The target was a cupin domain from Actinomycetota, and the binder was a nanobody of 119 residues.

Target sequence: MTEILDLSRTYLHLNESGAEQLPVDDQFWERVISGALPLPGWLVAVFEFPEADDGEQGDSEMHPLGDEVHLCLSGAMSAVLEYDTGTKVIDFAAGEACQVPRGTWHRLVARQPSRIVSFTFGTGTEHRAAG

Starting nanobody: EVQLVESGGGLVQPGGSLRLSCAASGRTEYIKAVGWFRQAPGQEREFVALIVITSGYTDYSDSAKGRFTISRDNAKNTVYLQMNSLKPEDTGVYFCAAAVFDPHPQIYWGQGTQVTVSS

Predicted starting complex, target first:
């Protein structure tokens, strides 16, 4: 049966042959905190920035085993890519996407209230202080 | 980036009570759930209680039901575990953990606080 999904309330986990619906409810967070949420494939989720967020108080992330893609639905976004030699800032706006290759340290910046769809292959993700 | 600091542990006699605190700092607006876990020497860390921040939903392990209560003070970004009717088997290091979404789920852990229940 075909369904209409609100991806801010139901995430998708994509595997080789399909999509598993993950309702974002109490049991979802219970599984996250207990370590019982296996996500070996791609997680597709809407993330909302209700106001500008420079990301400096968040962690930078690195996905060693897969890429990450952020599609801007509304607002104004930047990806800050961190290299040993410095940082690179990539701006993207509604209708545009930023692809972050595996192994690249990065963080997201919302220059204004924004909504994105994130496609994350998050196996083995590492975090560090932004900087 | 989220830091968690536990406090309130100590030595208590069987039947006594303690209240543990888990104070969160940093990007606390992205915390979605907080849990308490404990670890006795030579044993694996085990679930005790959780609270989902947005809904207030709580859940407890069988050993905690009826004796422990998890609660939150949103104004102080602090989660509490009220432990009553303590038993020697409750002895262990108690850790709080926070589930954060940004925009990938991850778990931050505190350093732990010791609870010792002995006569």

The site combined a helical stretch of the target (D26 to I33), strands bearing Y11, F47, F49, D59 and L108, and an acidic loop around D53. Residues are numbered sequentially along each chain, not by an antibody scheme. All structures and binding changes described here were computed, and none was observed in an experiment. Each mutant was built on the current lead, initially the starting nanobody, and compared with it.

The first mutant combined A97→Q and A99→I in CDR3, where both alanines rested against target I33. It was far inferior by the score and was dropped. No reliable pose emerged, possibly because larger side chains could not fit so close to the helix.

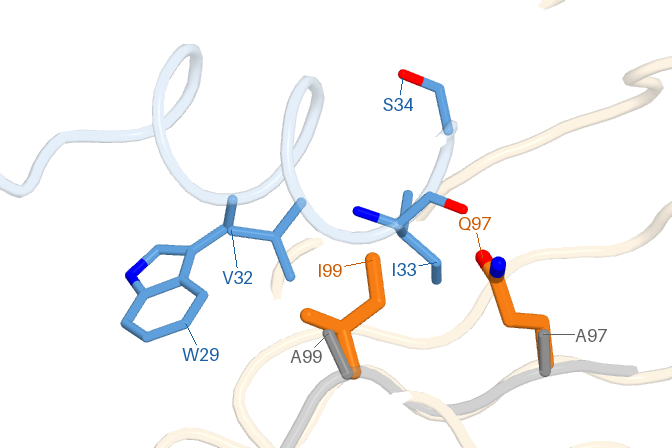
A97→Q and A99→I laid onto the earlier pose near target W29, V32, I33 and S34, with old side chains gray, new ones orange and target residues blue. The close-ups each come from a single predicted structure, whose polar contacts are dashed; the text follows the consensus of the predictions, so the two can differ.

F101→N and D102→R also lay in CDR3. F101 had contacted target Y11, W29, A45 and F47, while D102 only grazed F47 and E61. The modelled interface improved, and this mutant became the current lead. N101 hydrogen-bonded to target Y11 and kept W29, while R102 lay against F47 and formed a salt bridge with D53. Replacing an acid with a base probably suited this acidic surface, although either mutation could have contributed.

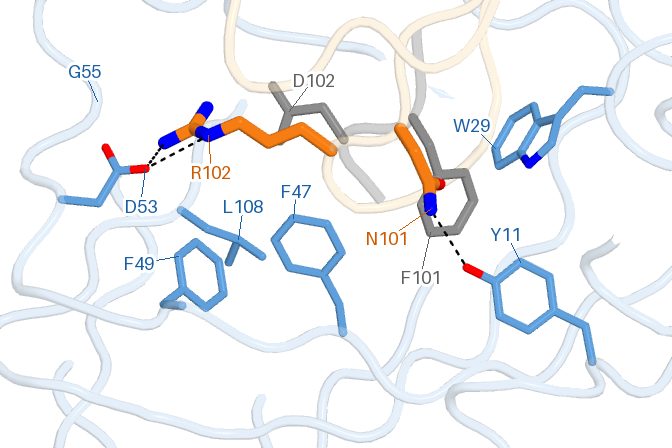
F101→N and D102→R with target Y11, W29, F47, F49 and D53.

S55→H in CDR2 was paired with N101→E, changing residues that hydrogen-bonded to target D26 and Y11, respectively. The pair was predicted to destabilize the complex. Both bonds survived, but binder Y30 traded its bond to target D53 for one to D54. An added negative charge among aromatic rings may have been costly.

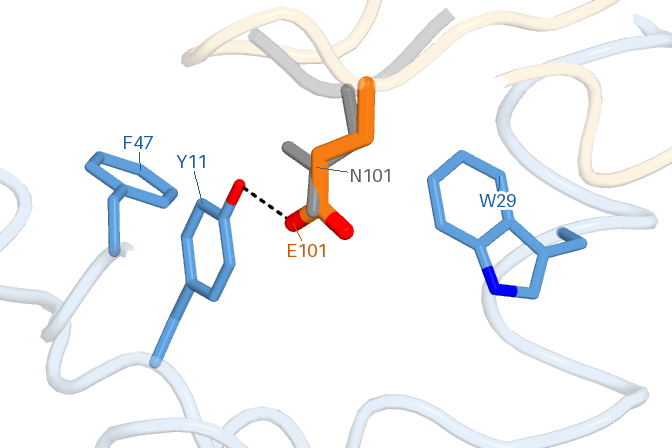
N101→E with target Y11, W29 and F47.

In CDR2, L50→F and S55→L replaced a leucine lying against target E30 and the serine bonded to target D26. The result was inferior by the score. F50 reached target I33 and S34 as well, but the pose shifted, and L55 could not hydrogen-bond to D26. Extra bulk may have nudged the nanobody out of place.

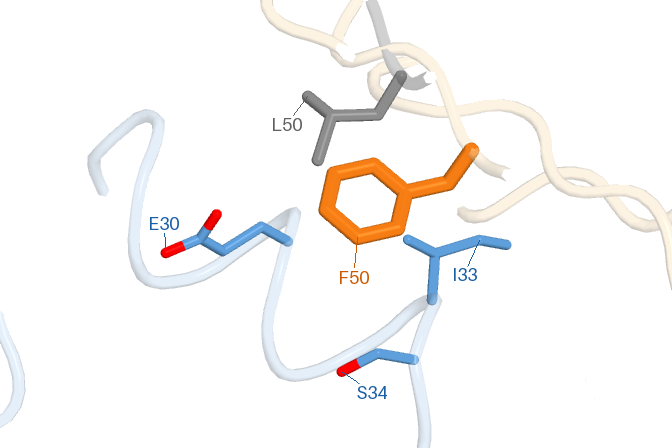
L50→F with target E30, I33 and S34.

P105→G and Y108→F altered a CDR3 proline nestled against target F28, W29 and V32, and a tyrosine hydrogen-bonded to target D59. The modelled interface deteriorated. G105 merely brushed target H127, and F108 touched D59 without bonding to it. Glycine probably cost the loop both nonpolar contact and rigidity.

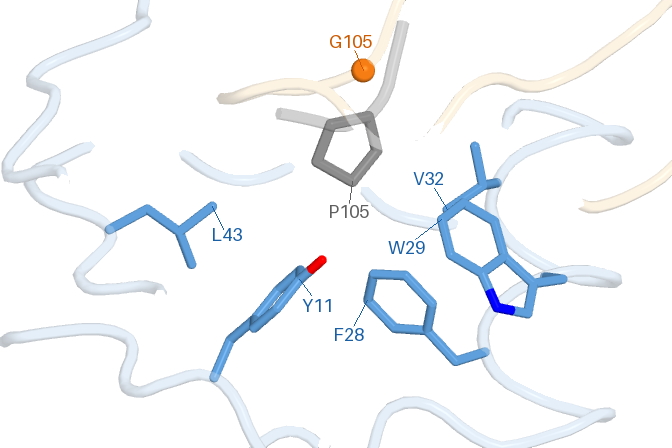
P105→G with target F28, W29, V32 and their neighbors.

S55→Y and A99→Y placed tyrosines where the serine had bonded to target D26 and the alanine had touched target W29, V32 and I33. They were predicted to be very harmful, and no dependable pose was found. As with the earlier isoleucine, crowding at position 99 was a plausible cause.

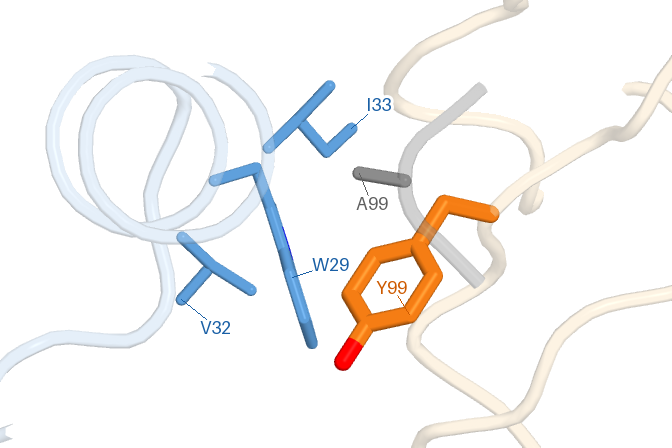
A99→Y with target W29, V32 and I33.

In CDR1, R27→S and Y30→F changed two partners of target D53. R27 had formed a salt bridge with it and touched Q57, while Y30 had hydrogen-bonded to it and touched F47. The mutant was inferior by the score. S27 bonded to the backbone of target Q57, and F30 made no lasting contact, so losing both links to D53 was the likely cost.

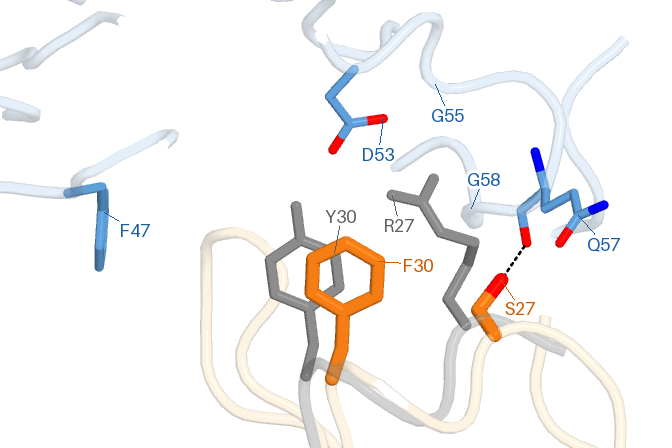
R27→S and Y30→F with target F47, D53 and Q57.

P103→K and Y108→H replaced CDR3 residues that lay against target F47 and bonded to target D59, respectively. Together they were predicted to be harmful. K103 formed salt bridges with target E61 and E68, but H108 lost steady contact, and binder Y30 and R102 both let go of target D53. The new charge pairs apparently did not repay those losses.

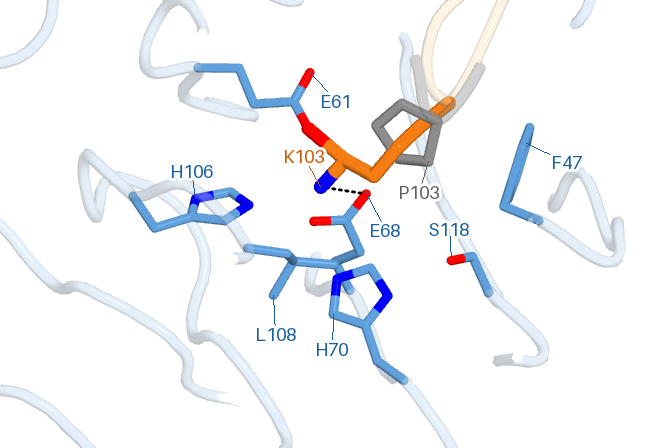
P103→K with target F47, E61, E68, H70 and L108.

G35→N in CDR1 came with N101→Y. The glycine had barely reached target I33, and the asparagine had contacted target Y11 and W29. The pair was predicted to destabilize the complex severely, leaving no credible pose. Since position 101 had accommodated phenylalanine at the start, crowding at 35 was a reasonable suspect, though an untested one.

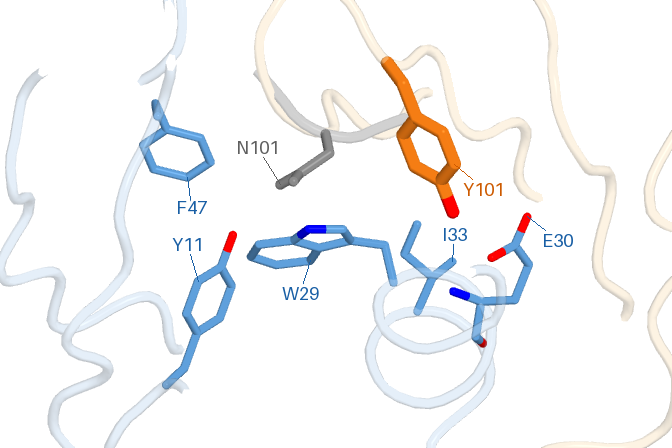
N101→Y with target Y11, W29, I33 and F47.

R27→K and P103→K changed the arginine paired with target D53 and the proline on target F47. The modelled interface deteriorated. K103 again bridged to target E61 and E68, while K27 only skimmed Q57, and binder Y30 and R102 again lost D53. Both mutants carrying K103 thus gave up those links, suggesting that it drew CDR3 into a less favorable position.

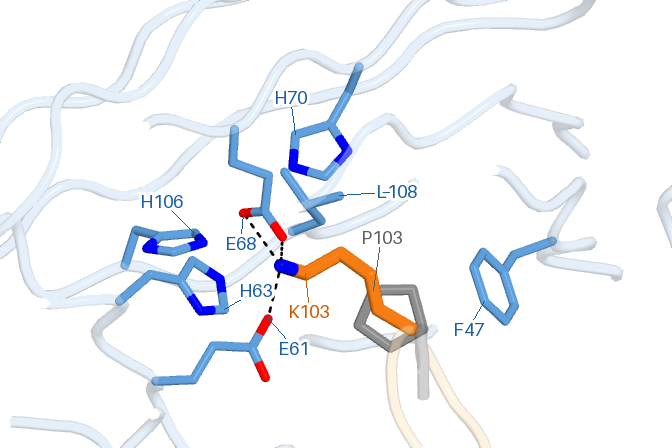
P103→K with target F47, E61, E68 and H106.

R27→L and R102→I replaced both arginines that formed salt bridges with target D53. This was predicted to be harmful. L27 lay against target Q57 and G58, I102 found no stable partner, and binder Y30 lost its bond to D53. Nonpolar side chains probably left that acid poorly matched.

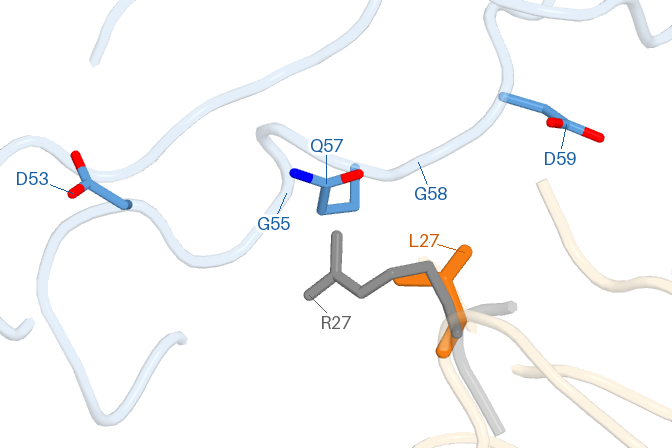
R27→L with target D53, Q57 and G58.

N101→F and R102→L removed the asparagine bonded to target Y11 and the arginine that touched target F47 and bridged to D53. The mutant was inferior by the score. F101 spread across target Y11, W29, L43, A45 and F47, and L102 touched F47 and F49. Broader nonpolar contact seemingly could not replace the lost polar links.

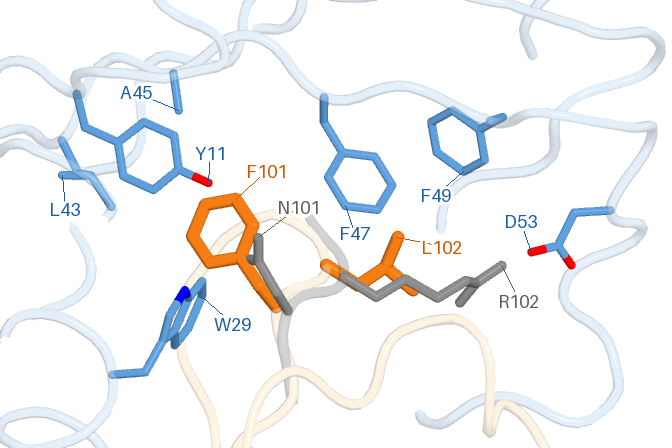
N101→F and R102→L with target Y11, W29, F47, F49 and D53.

P103→V and Q106→R changed the proline on target F47 and a CDR3 glutamine hydrogen-bonded to target H127. They were predicted to stabilize the complex, and the mutant became the current lead. V103 fitted against target F47, F49 and L108, while R106 stayed on H127 and formed a salt bridge with target D59. A compact nonpolar group and another positive charge both plausibly suited their surroundings, but their effects were not separated.

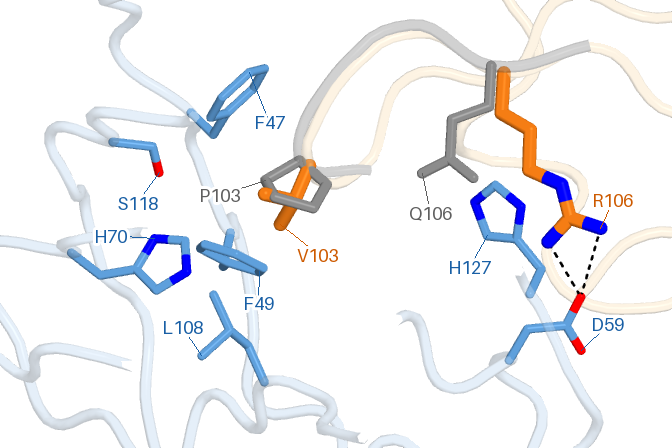
P103→V and Q106→R with target F47, F49, D59, L108 and H127.

G35→A and V52→H altered the glycine at the edge of target I33 and a CDR2 valine lying on target D26 and W29. The modelled interface deteriorated. A35 touched I33 and H52 hydrogen-bonded to D26, but neither H52 nor binder A33 remained against W29. Uncovering that tryptophan may have outweighed the gains.

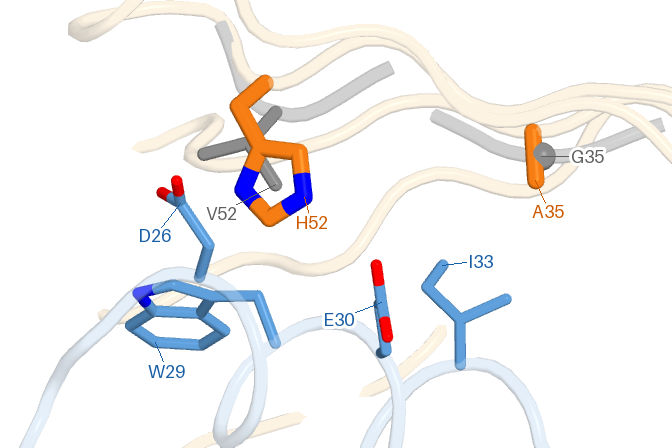
G35→A and V52→H with target D26, W29 and I33.

Y57→S and D59→Y lay in CDR2, where the tyrosine rested on target D26 and the binder's aspartate sat near the like charge of target E30. The exchange was predicted to be harmless but no better, and it was not kept. Both new residues hydrogen-bonded to D26, and the repulsion with E30 disappeared. The contacts did not explain why this brought no gain.

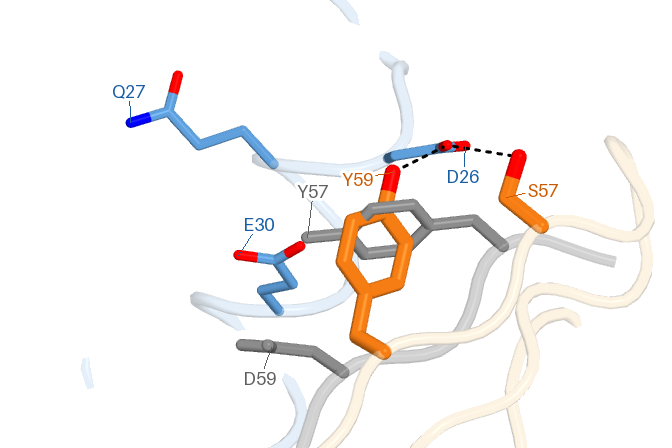
Y57→S and D59→Y with target D26, Q27 and E30.

D59→E and R102→Q changed the same binder aspartate near target E30 and the arginine, which now touched target F49, bridged to D53 and bonded to the backbone of L108. The result was inferior by the score. E59 preserved the repulsion, Q102 made only glancing contacts, and binder R27 also lost D53. A neutral polar side chain appeared to be a poor substitute for arginine here.

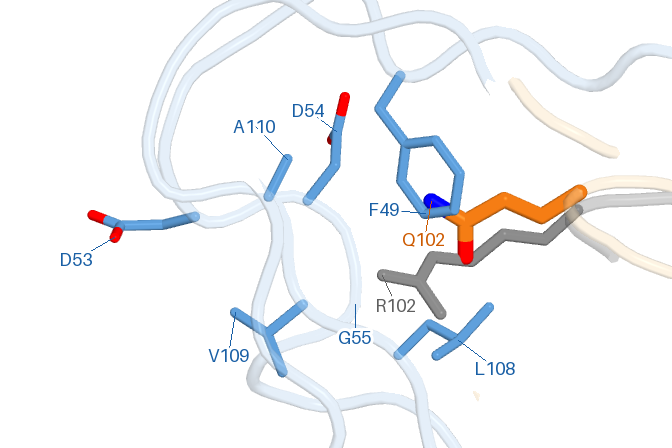
R102→Q with target F49, D53 and L108.

G26→S in CDR1 accompanied P105→D. The glycine had no steady contact, whereas the proline sat against target F28, W29 and V32. The modelled interface deteriorated sharply. S26 found no partner, D105 barely reached target H127, and binder R27 lost its salt bridge. A charged group was probably ill suited to the proline's nonpolar pocket.

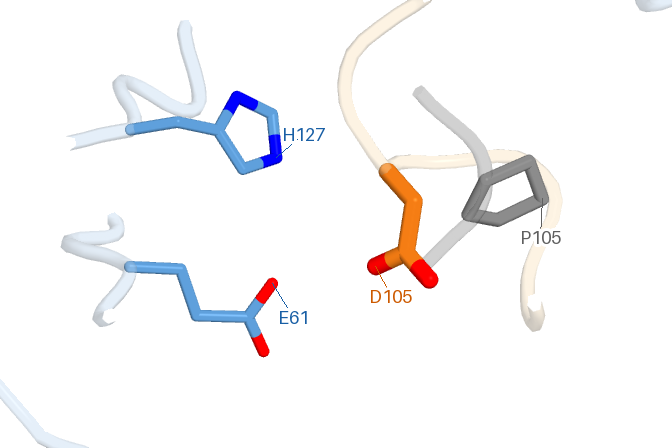
P105→D near target E61 and H127, with the old binder laid onto the new pose.

A98→G and Y108→S trimmed a CDR3 alanine that just reached target I33 and the tyrosine bonded to target D59. The mutant was about level by the score and was not carried forward. G98 still grazed I33, while S108 lost contact. The tyrosine's bond therefore seemed dispensable, perhaps because binder R106 now engaged the same acid.

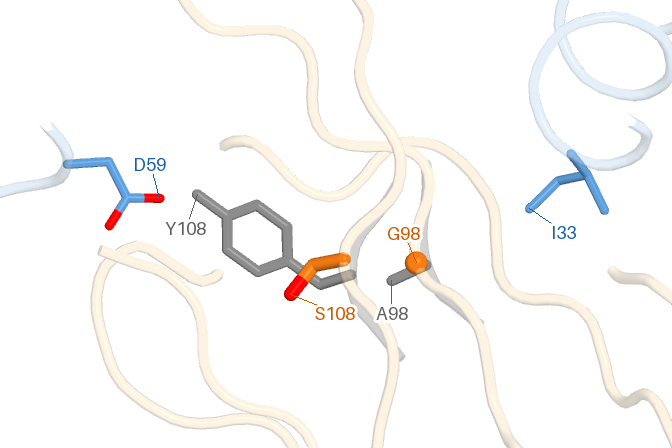
A98→G and Y108→S with target I33 and D59.

The best design overall carried F101→N, D102→R, P103→V and Q106→R, all in CDR3. It was far superior to the starting nanobody by the score, and its interface was predicted with confidence.

Final nanobody: EVQLVESGGGLVQPGGSLRLSCAASGRTEYIKAVGWFRQAPGQEREFVALIVITSGYTDYSDSAKGRFTISRDNAKNTVYLQMNSLKPEDTGVYFCAAAVNRVHPRIYWGQGTQVTVSS

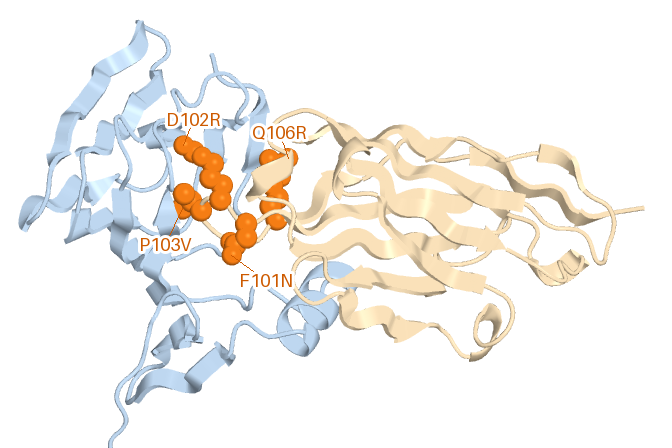
The whole final complex, with the target pale blue, the binder pale orange and side chains that differ from the start as orange spheres.

The predictions favored a binder that met this target's acids with arginines and its nonpolar patches with compact side chains. Binder R27 and R102, supported by the hydroxyl of Y30, held target D53, while R106 paired with target D59. A valine at binder position 103 suited target F47, F49 and L108, and an asparagine at 101 offered a neutral hydrogen bond to target Y11. Along the target helix, the preferred residues were small or nonpolar, namely binder A97, A99, P105 and V52, with S55 bonding to target D26.

Because mutations came in pairs, the warnings for individual positions remained inferences. The predictions argued against enlarging binder positions 35, 97 and 99, replacing P105 with glycine or an acid, placing lysine at 103, and trading the links to target D53 for new contacts elsewhere.